Reshaping a nanobody against a Pseudomonadota amino acid-binding protein

The starting design is a 126-residue nanobody that sits across two helical stretches of its target, an amino acid-binding protein from Pseudomonadota. Every structure here is predicted, and every change in binding is a computational model's assessment of those interfaces rather than a measurement.

Target: MSHTRNHTVLISIVSPDQVGLVAAVTGRLFDLGVNLADTSFAVLGKGCEFSCVAELPADISSRFLQSELQSLECLAHADCLVTDFRFPVDQDSSSDVTHIIEVGGGDQPGLIARLAEAFIDYDANVVRMHSTRRLGEDGKMTYHTTFAISVAPERAEACIAAINNTAGQLQLTCRDQKV

Starting nanobody: QVQLQESGGGLVMTGGSLRLSCAVSGRTSSRFAVAWFRQAPGKEREFVSGMFWDSEYAYSADSVKDRFTISRDKTKNTVYLQMNSLKPEDTAVYYCAAPALPNGGPFYKPENLDYWGQGTQVTVSS

The two are predicted to dock like this:
Amino acid sequence: MSHTRNHTVLISIVSPDQVGLVAAVTGRLFDLGVNLADTSFAVLGKGCEFSCVAELPADISSRFLQSELQSLECLAHADCLVTDFRFPVDQDSSSDVTHIIEVGGGDQPGLIARLAEAFIDYDANVVRMHSTRRLGEDGKMTYHTTFAISVAPERAEACIAAINNTAGQLQLTCRDQKV
Amino acid sequence: QVQLQESGGGLVMTGGSLRLSCAVSGRTSSRFAVAWFRQAPGKEREFVSGMFWDSEYAYSADSVKDRFTISRDKTKNTVYLQMNSLKPEDTAVYYCAAPALPNGGPFYKPENLDYWGQGTQVTVSS
Repeated sequence: MSHTRNHTVLISIVSPDQVGLVAAVTGRLFDLGVNLADTSFAVLGKGCEFSCVAELPADISSRFLQSELQSLECLAHADCLVTDFRFPVDQDSSSDVTHIIEVGGGDQPGLIARLAEAFIDYDANVVRMHSTRRLGEDGKMTYHTTFAISVAPERAEACIAAINNTAGQLQLTCRDQKV
Repeated sequence: QVQLQESGGGLVMTGGSLRLSCAVSGRTSSRFAVAWFRQAPGKEREFVSGMFWDSEYAYSADSVKDRFTISRDKTKNTVYLQMNSLKPEDTAVYYCAAPALPNGGPFYKPENLDYWGQGTQVTVSS
């Protein structure tokens, strides 16, 4: 009987942004026999963040994987961390995205918080959120924020209406798309 | 086009040492792997040791990891397999192999390697 030590990890990488980083990282993982589950990547300022839940083959330790990732030239100035992932790997239906909400405009220190409170009123789960900031035509910073939400069908119309109303009160543009 | 050429095989006594070389040409990426496999008569090819060209870390099969060391010399475009404490069970044709591209899959599986050298015979006598 062979003893197997497959285990699930979270791979977290913070790096200067550069072309080809995702290809190099995911390619090295594939070449080591690492199975990728949920993965996310985003540019954040002049850096980026890559996060991945992964299943390691029995003969690859977290420490060894971290060292191999650090050998990649594109990660020479990155922070790489491989830690145990203690949660179930598979999502349930509360994470099935039903709507995409795009919100734009304004000076936004409270935008995300105010819209997030509106989602609570309808038991809408925010599955993913991404916000970027850019210089507007008036010289002020504006924000573009995307929410991927899961909301029950019987609450969806009211939820979307409430989100549009909240965005209007904040003088923001808002678009919704059923998935 | 990647080309691989092994050398350094031969006859050696039990407990002896050999160093195999694999000259690598035609590569298009520094992220590729090079791996050594061996095949004894009547057996399947088996993984021996491998490394990524851009890494200093080695992967070795359990049966050899305390005795064999893979390395590479970037200036000579050559990968080496230093084999120490050789046993009769190490007798085989040794191949170096490489994938065509990065992302070819786990390099310790022979089906994921596209280019193979001609092989070099290693014979370990009692």

Numbering runs sequentially along each chain, not by an antibody scheme. On the first helix, the binder's CDR3 residues N103, G104, G105 and F107 hydrogen-bond through their backbone to target D31, while P106 rests on target G33. In CDR2, F52 lies against target R28, D31 and L32, and D54 forms a salt bridge with that arginine. Binder S55, Y57 and Y59 face the second helix, around target F64, S67 and E68. From CDR1, R31 leans on target A24 and L72.

Each step makes replacements in the parent sequence, the best design so far. Replacements are always in the binder.

Step 1. With F52L and D54E, predicted association is strongly disfavored relative to the parent sequence, which stays. The variant has no reliable placement on the target. Both look conservative, but leucine gives up the flat ring against target R28, D31 and L32, and glutamate's extra length may misplace the charge that pairs with R28.

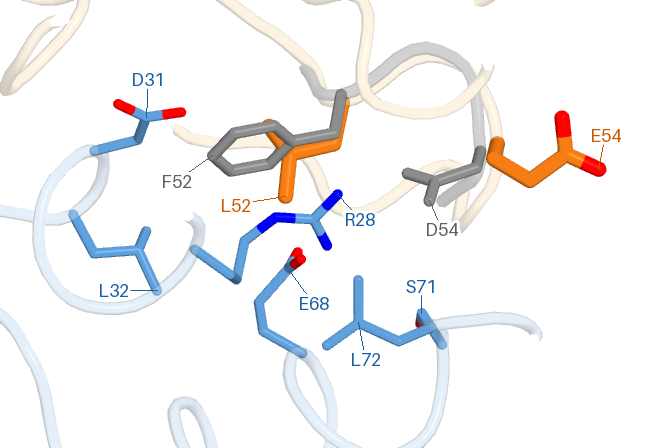
F52L and D54E, overlaid on the parent pose near target R28, D31 and L32, with old side chains gray, new ones orange and target residues blue. In every panel, a dashed line is a polar contact in that particular model; a bond that most other predictions lack is treated as absent in the text.

Step 2. Y59T with P106V is a large predicted loss for binding, and is dropped. No convincing complex emerges. Threonine may be too short to replace a tyrosine that covers target L32 and F64 and hydrogen-bonds to E68, while losing the proline could loosen CDR3 over target G33.

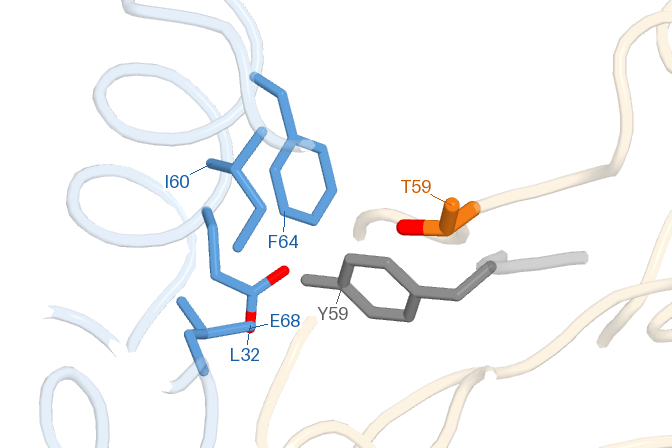
Y59T beside target L32, I60, F64 and E68.

Step 3. Swapping in Y59I and F107Y is expected to make a stronger binder, and this becomes the parent sequence. I59 gives up the contacts with target L32 and E68 and settles against I60 and F64, a greasy patch that plausibly suits a branched hydrocarbon. Y107 keeps the main-chain hydrogen bond to target D31. The visible change is at 59, but the two contributions cannot be separated.

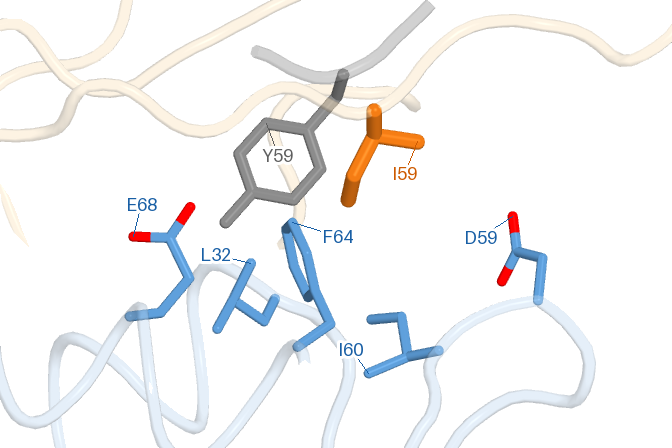
Y59I among target L32, I60, F64 and E68.

Step 4. In terms of predicted binding, F32Y with A100L is neither a gain nor a loss, so the parent stands. Neither binder position, in CDR1 and CDR3 respectively, touches the target consistently before or after, which probably explains the indifference.

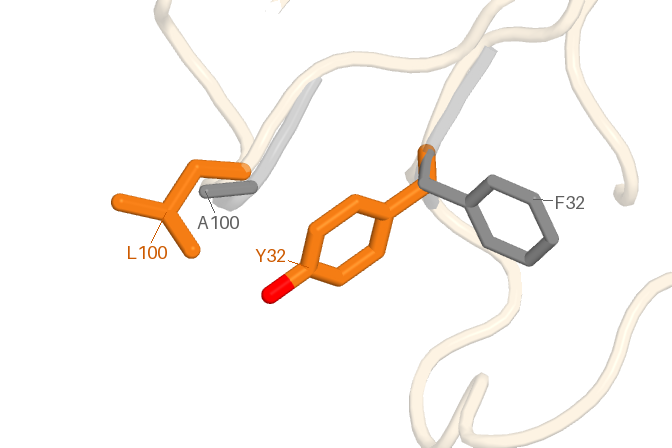
F32Y and A100L, with no target residue close enough to draw.

Step 5. Computationally, the binder carrying E56T, Y57L and Y108R binds more favorably than the parent sequence, and all three are carried forward. R108 keeps the tyrosine's hydrogen bond to the backbone of target L32 and adds packing and a salt bridge with target D59, a natural partner for a long, positive side chain. L57 still lies on target F64 and S67 and also reaches E68. Position 56 has no steady contact either way.

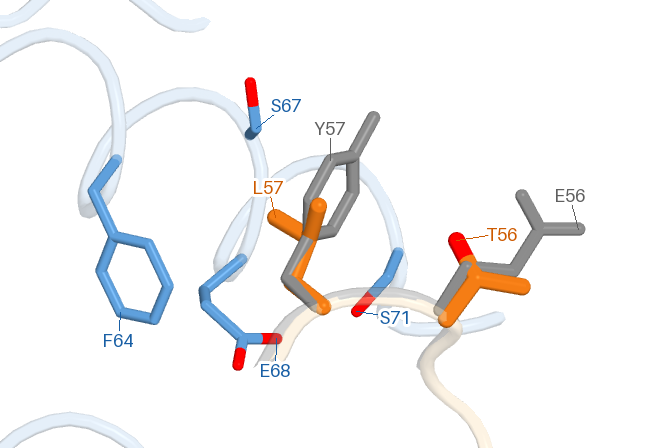
Y57L and E56T near target F64, S67 and E68.

Step 6. The S55R, P102S and N103M variant's predicted engagement fades sharply, and it is set aside. The model cannot place it with confidence. Arginine may be too bulky where S55 hydrogen-bonds to target E68. The other two replacements could disturb the CDR3 turn, where P102 grazes target D31 and N103 rests on G27 while bonding to D31.

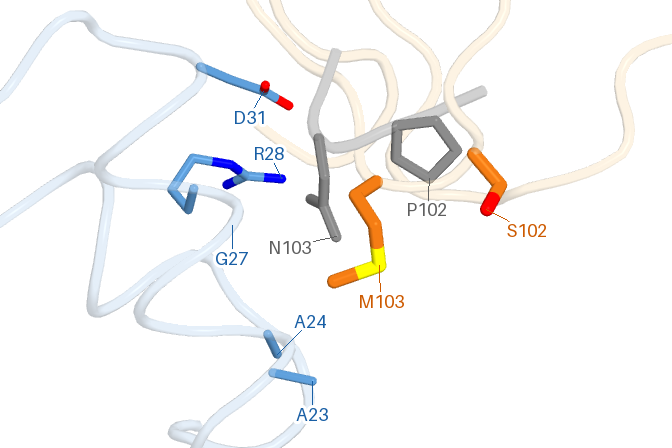
N103M and P102S, overlaid on the parent pose near target G27, R28 and D31.

Step 7. For the binder carrying R31Y, F52H and G104S, predicted association is heavily disfavored, so the parent stays. Y31 touches target L72 as well as A24, and S104 preserves the backbone bond to target D31. However, H52 keeps only target R28 and L32, losing D31 and E68, and binder L57 also slips off E68. The smaller, more polar ring may fill the space between the helices poorly.

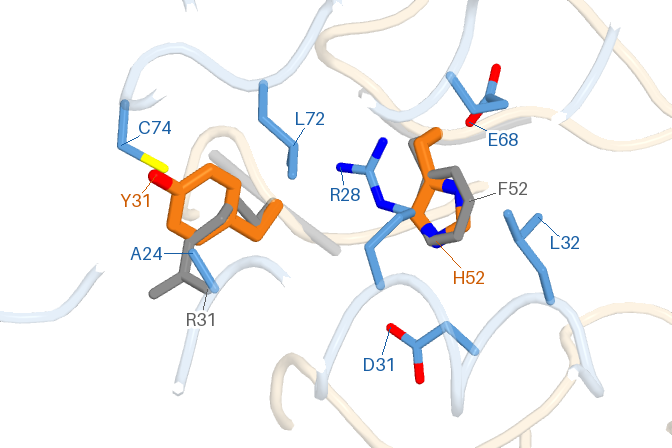
F52H and R31Y with target A24, R28, D31, L32, E68 and L72.

Step 8. I59D with Y107T is a large loss for computed binding and is discarded. No dependable pose is found. Aspartate would put a charge against the target's hydrophobic I60 and F64, close to the target's own D59. Y107 only brushes target D31 and L32 in this parent, though its ring may support the loop.

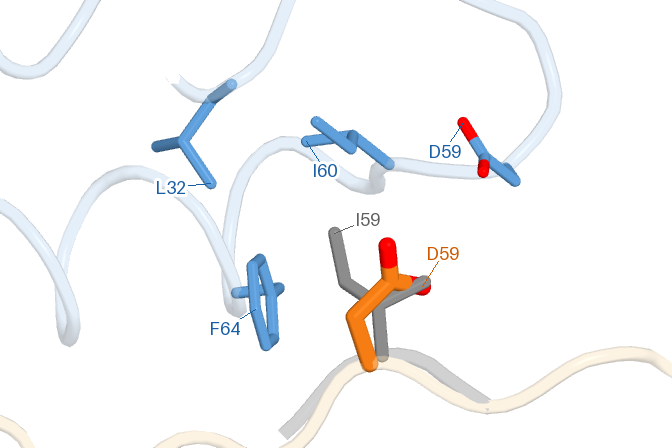
Binder I59D, overlaid on the parent pose near target L32, D59, I60 and F64.

Step 9. Swapping in F52G, P102Y and R108L is predicted to leave a much weaker binder, so none is kept. The binding geometry is unresolved. Glycine removes the ring between the helices, leucine cannot form a salt bridge with target D59, and tyrosine replaces a proline that may brace CDR3. Any of these could be responsible.

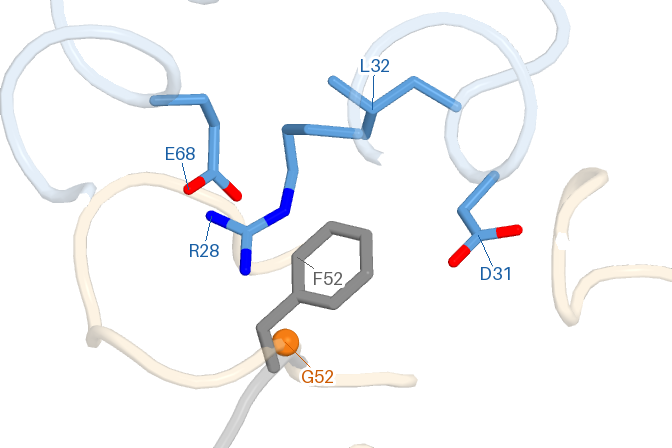
F52G, overlaid on the parent pose near target R28, D31, L32 and E68.

Step 10. For predicted binding, R31V, G104I and Y107K are a long way backward from the parent sequence, which is retained. The variant finds no trustworthy position. Valine may fall short of target A24, while a beta-branched residue at 104 and the loss of the ring at 107 could distort the loop around target D31.

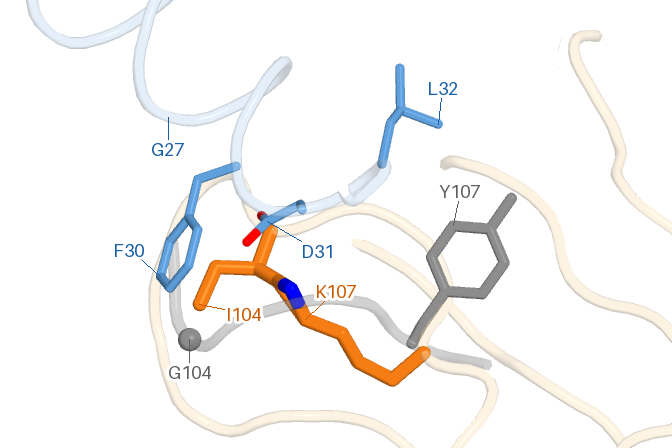
Y107K and G104I, overlaid on the parent pose near target G27, F30, D31 and L32.

Step 11. Computationally, the binder carrying F52R, D54E and L57Y binds far less favorably, and the parent stands. There is no credible complex to inspect. R52 would bring a positive charge up against target R28, while E54 lengthens that residue's salt-bridge partner. Tyrosine at 57 is compatible with the starting pose, so I suspect the other two more.

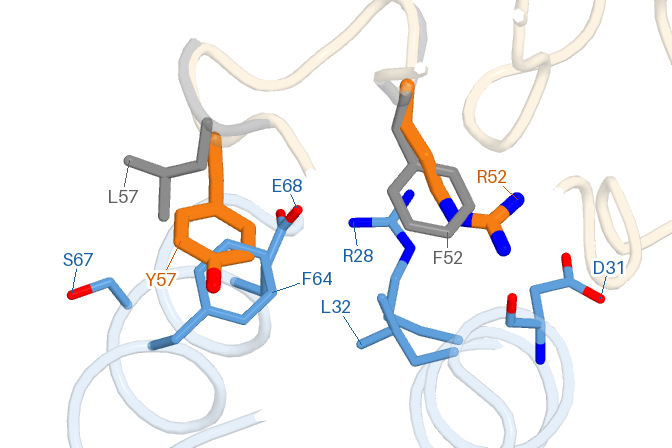
F52R and L57Y, overlaid on the parent pose near target R28, L32, F64 and E68.

Step 12. With F52W, D54N and L57K, modelled engagement falls away steeply, and the variant is dropped. Its placement is uncertain. Tryptophan may overfill the phenylalanine's space, asparagine lacks the charge to pair with target R28, and lysine changes the character of the contact with target F64.

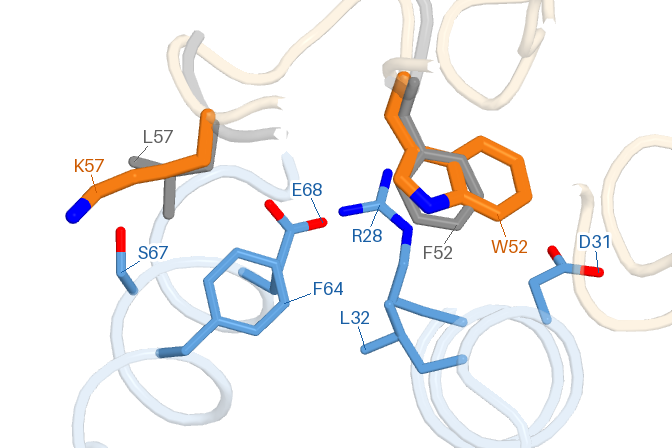
F52W and L57K beside target R28, D31, L32, F64 and E68.

Step 13. With L57Y and Y108 restored by R108Y, predicted association is strongly disfavored, so the parent keeps L57 and R108. Y57 touches target F64 and S67 but loses E68. Y108 merely skims target L32, G33 and P57, without the backbone hydrogen bond or the D59 salt bridge. Since T56 is still present, this suggests that the gain in step 5 comes from position 57, 108 or both.

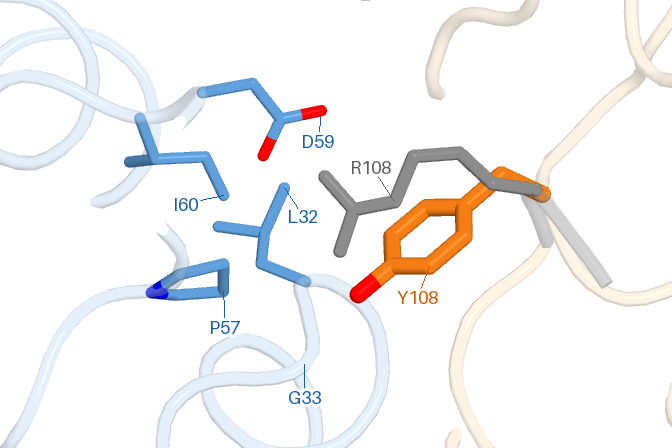
R108Y near target L32, G33, P57 and D59.

Step 14. L57Q, L101K and G104R together are a predicted gain for binding, and they enter the parent sequence. Where leucine only packs, Q57 stays against target F64 and hydrogen-bonds to its backbone and to S67 and E68. An amide, both donor and acceptor, seems well matched to this partly polar surface. R104 retains the backbone bond to target D31, and K101 has no steady contact. Elsewhere, binder Y107 regains its main-chain bond to D31, while F52 loses touch with E68. Q57 is the likeliest contributor, though it is not tested alone.

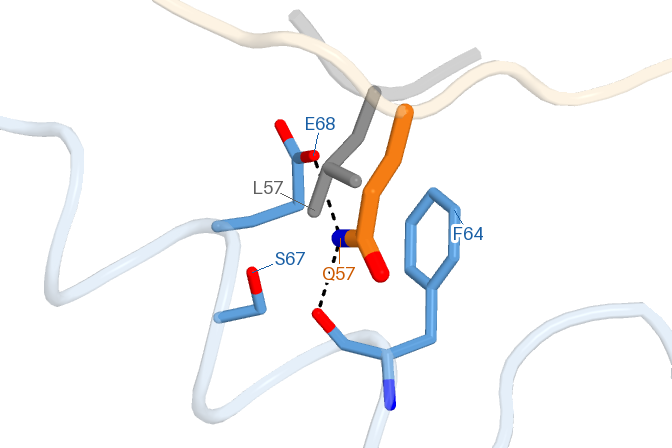
L57Q against target F64, S67 and E68.

Step 15. Swapping in S29D, Q57Y and A58T is expected to give a weaker binder, and the parent stays. Y57 lies on target F64, S67 and E68 but makes none of glutamine's hydrogen bonds, a plausible cause. Binder position 29 remains out of steady contact, and 58 still only grazes F64. Binder F52 recovers target E68, while R31 loses target A24.

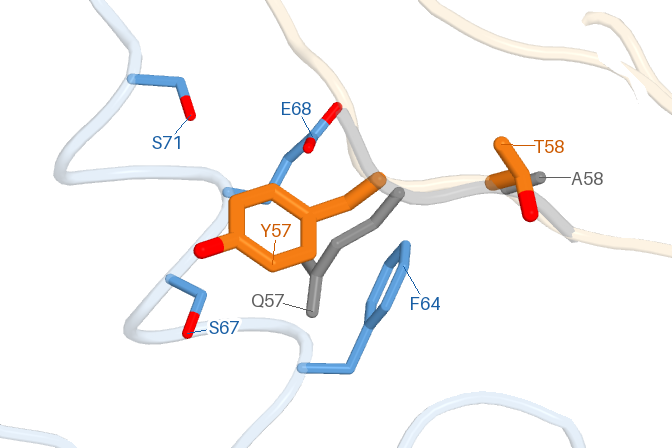
Q57Y and A58T near target F64, S67 and E68.

Step 16. In terms of computed binding, N103Y with R104Y is a setback, and neither is kept. Both tyrosines preserve the backbone bonds to target D31, and Y103 still rests on G27. The losses lie elsewhere: binder Y107 no longer bonds to D31, and R31 leaves target L72. Two adjacent rings may shift the loop slightly.

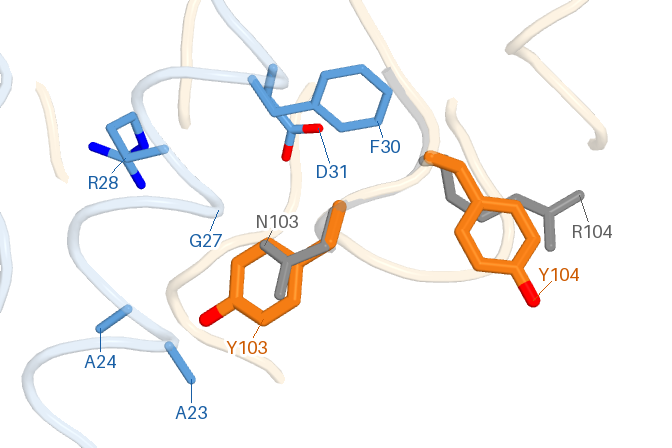
N103Y and R104Y beside target G27, F30 and D31.

Step 17. Computationally, the binder carrying S55N and P102K binds much less favorably, leaving the parent in place. N55 keeps the hydrogen bond to target E68, adds one to S71 and packs against both, while K102 loses proline's light touch on target D31. Binder R31 abandons target A24 and L72 for a salt bridge with D31, R104 meets target G27 and F30, and Q57 loses its bond to the backbone of target F64. The interface is rearranged, but the contacts do not explain so large a drop.

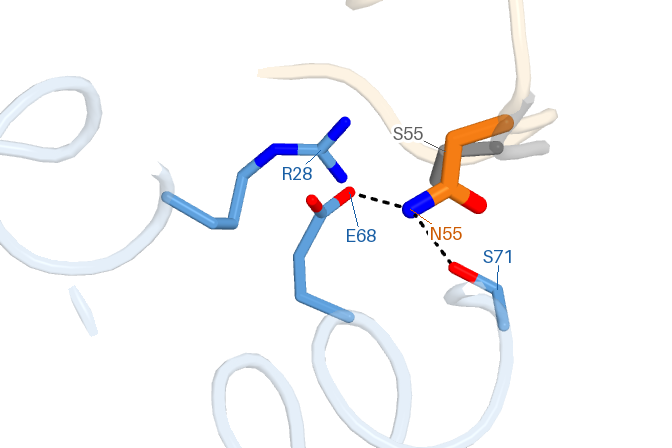
S55N near target R28, E68 and S71.

The best design overall is that of step 14, carrying E56T, Y57Q, Y59I, L101K, G104R, F107Y and Y108R. Its interface is confidently modelled, and it is predicted to bind far better than the start.

Final nanobody: QVQLQESGGGLVMTGGSLRLSCAVSGRTSSRFAVAWFRQAPGKEREFVSGMFWDSTQAISADSVKDRFTISRDKTKNTVYLQMNSLKPEDTAVYYCAAPAKPNRGPYRKPENLDYWGQGTQVTVSS

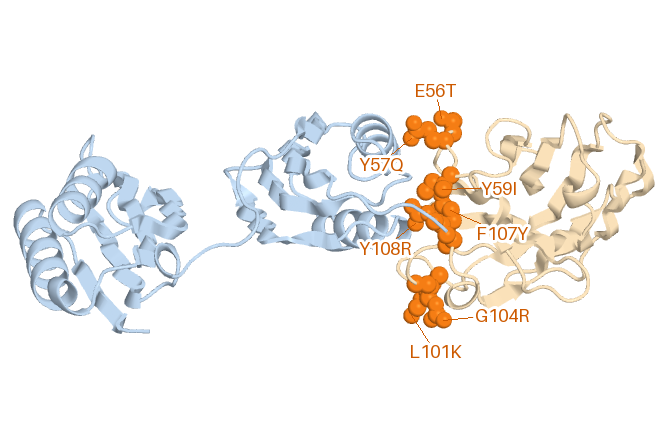
The whole final complex, with the target pale blue, the binder pale orange and side chains that differ from the start as orange spheres.

The predictions favor a binder that grips both helices through CDR2 and CDR3. They favor phenylalanine at 52 against target R28, D31 and L32, aspartate at 54 to pair with R28, and a small hydroxyl at 55 for target E68. At 57 they prefer glutamine's hydrogen bonds along the second helix, and at 59 a branched hydrophobe on target I60 and F64. CDR3 should present its backbone to target D31, with a ring at 107 and an arginine at 108 reaching target D59. Binder R31 adds packing on target A24 and L72.

The predictions argue against replacing F52, D54, S55 or R108, putting short polar residues at 59, or removing the prolines at 102 and 106. Because replacements are always tested in groups, these preferences are inferences rather than isolated effects.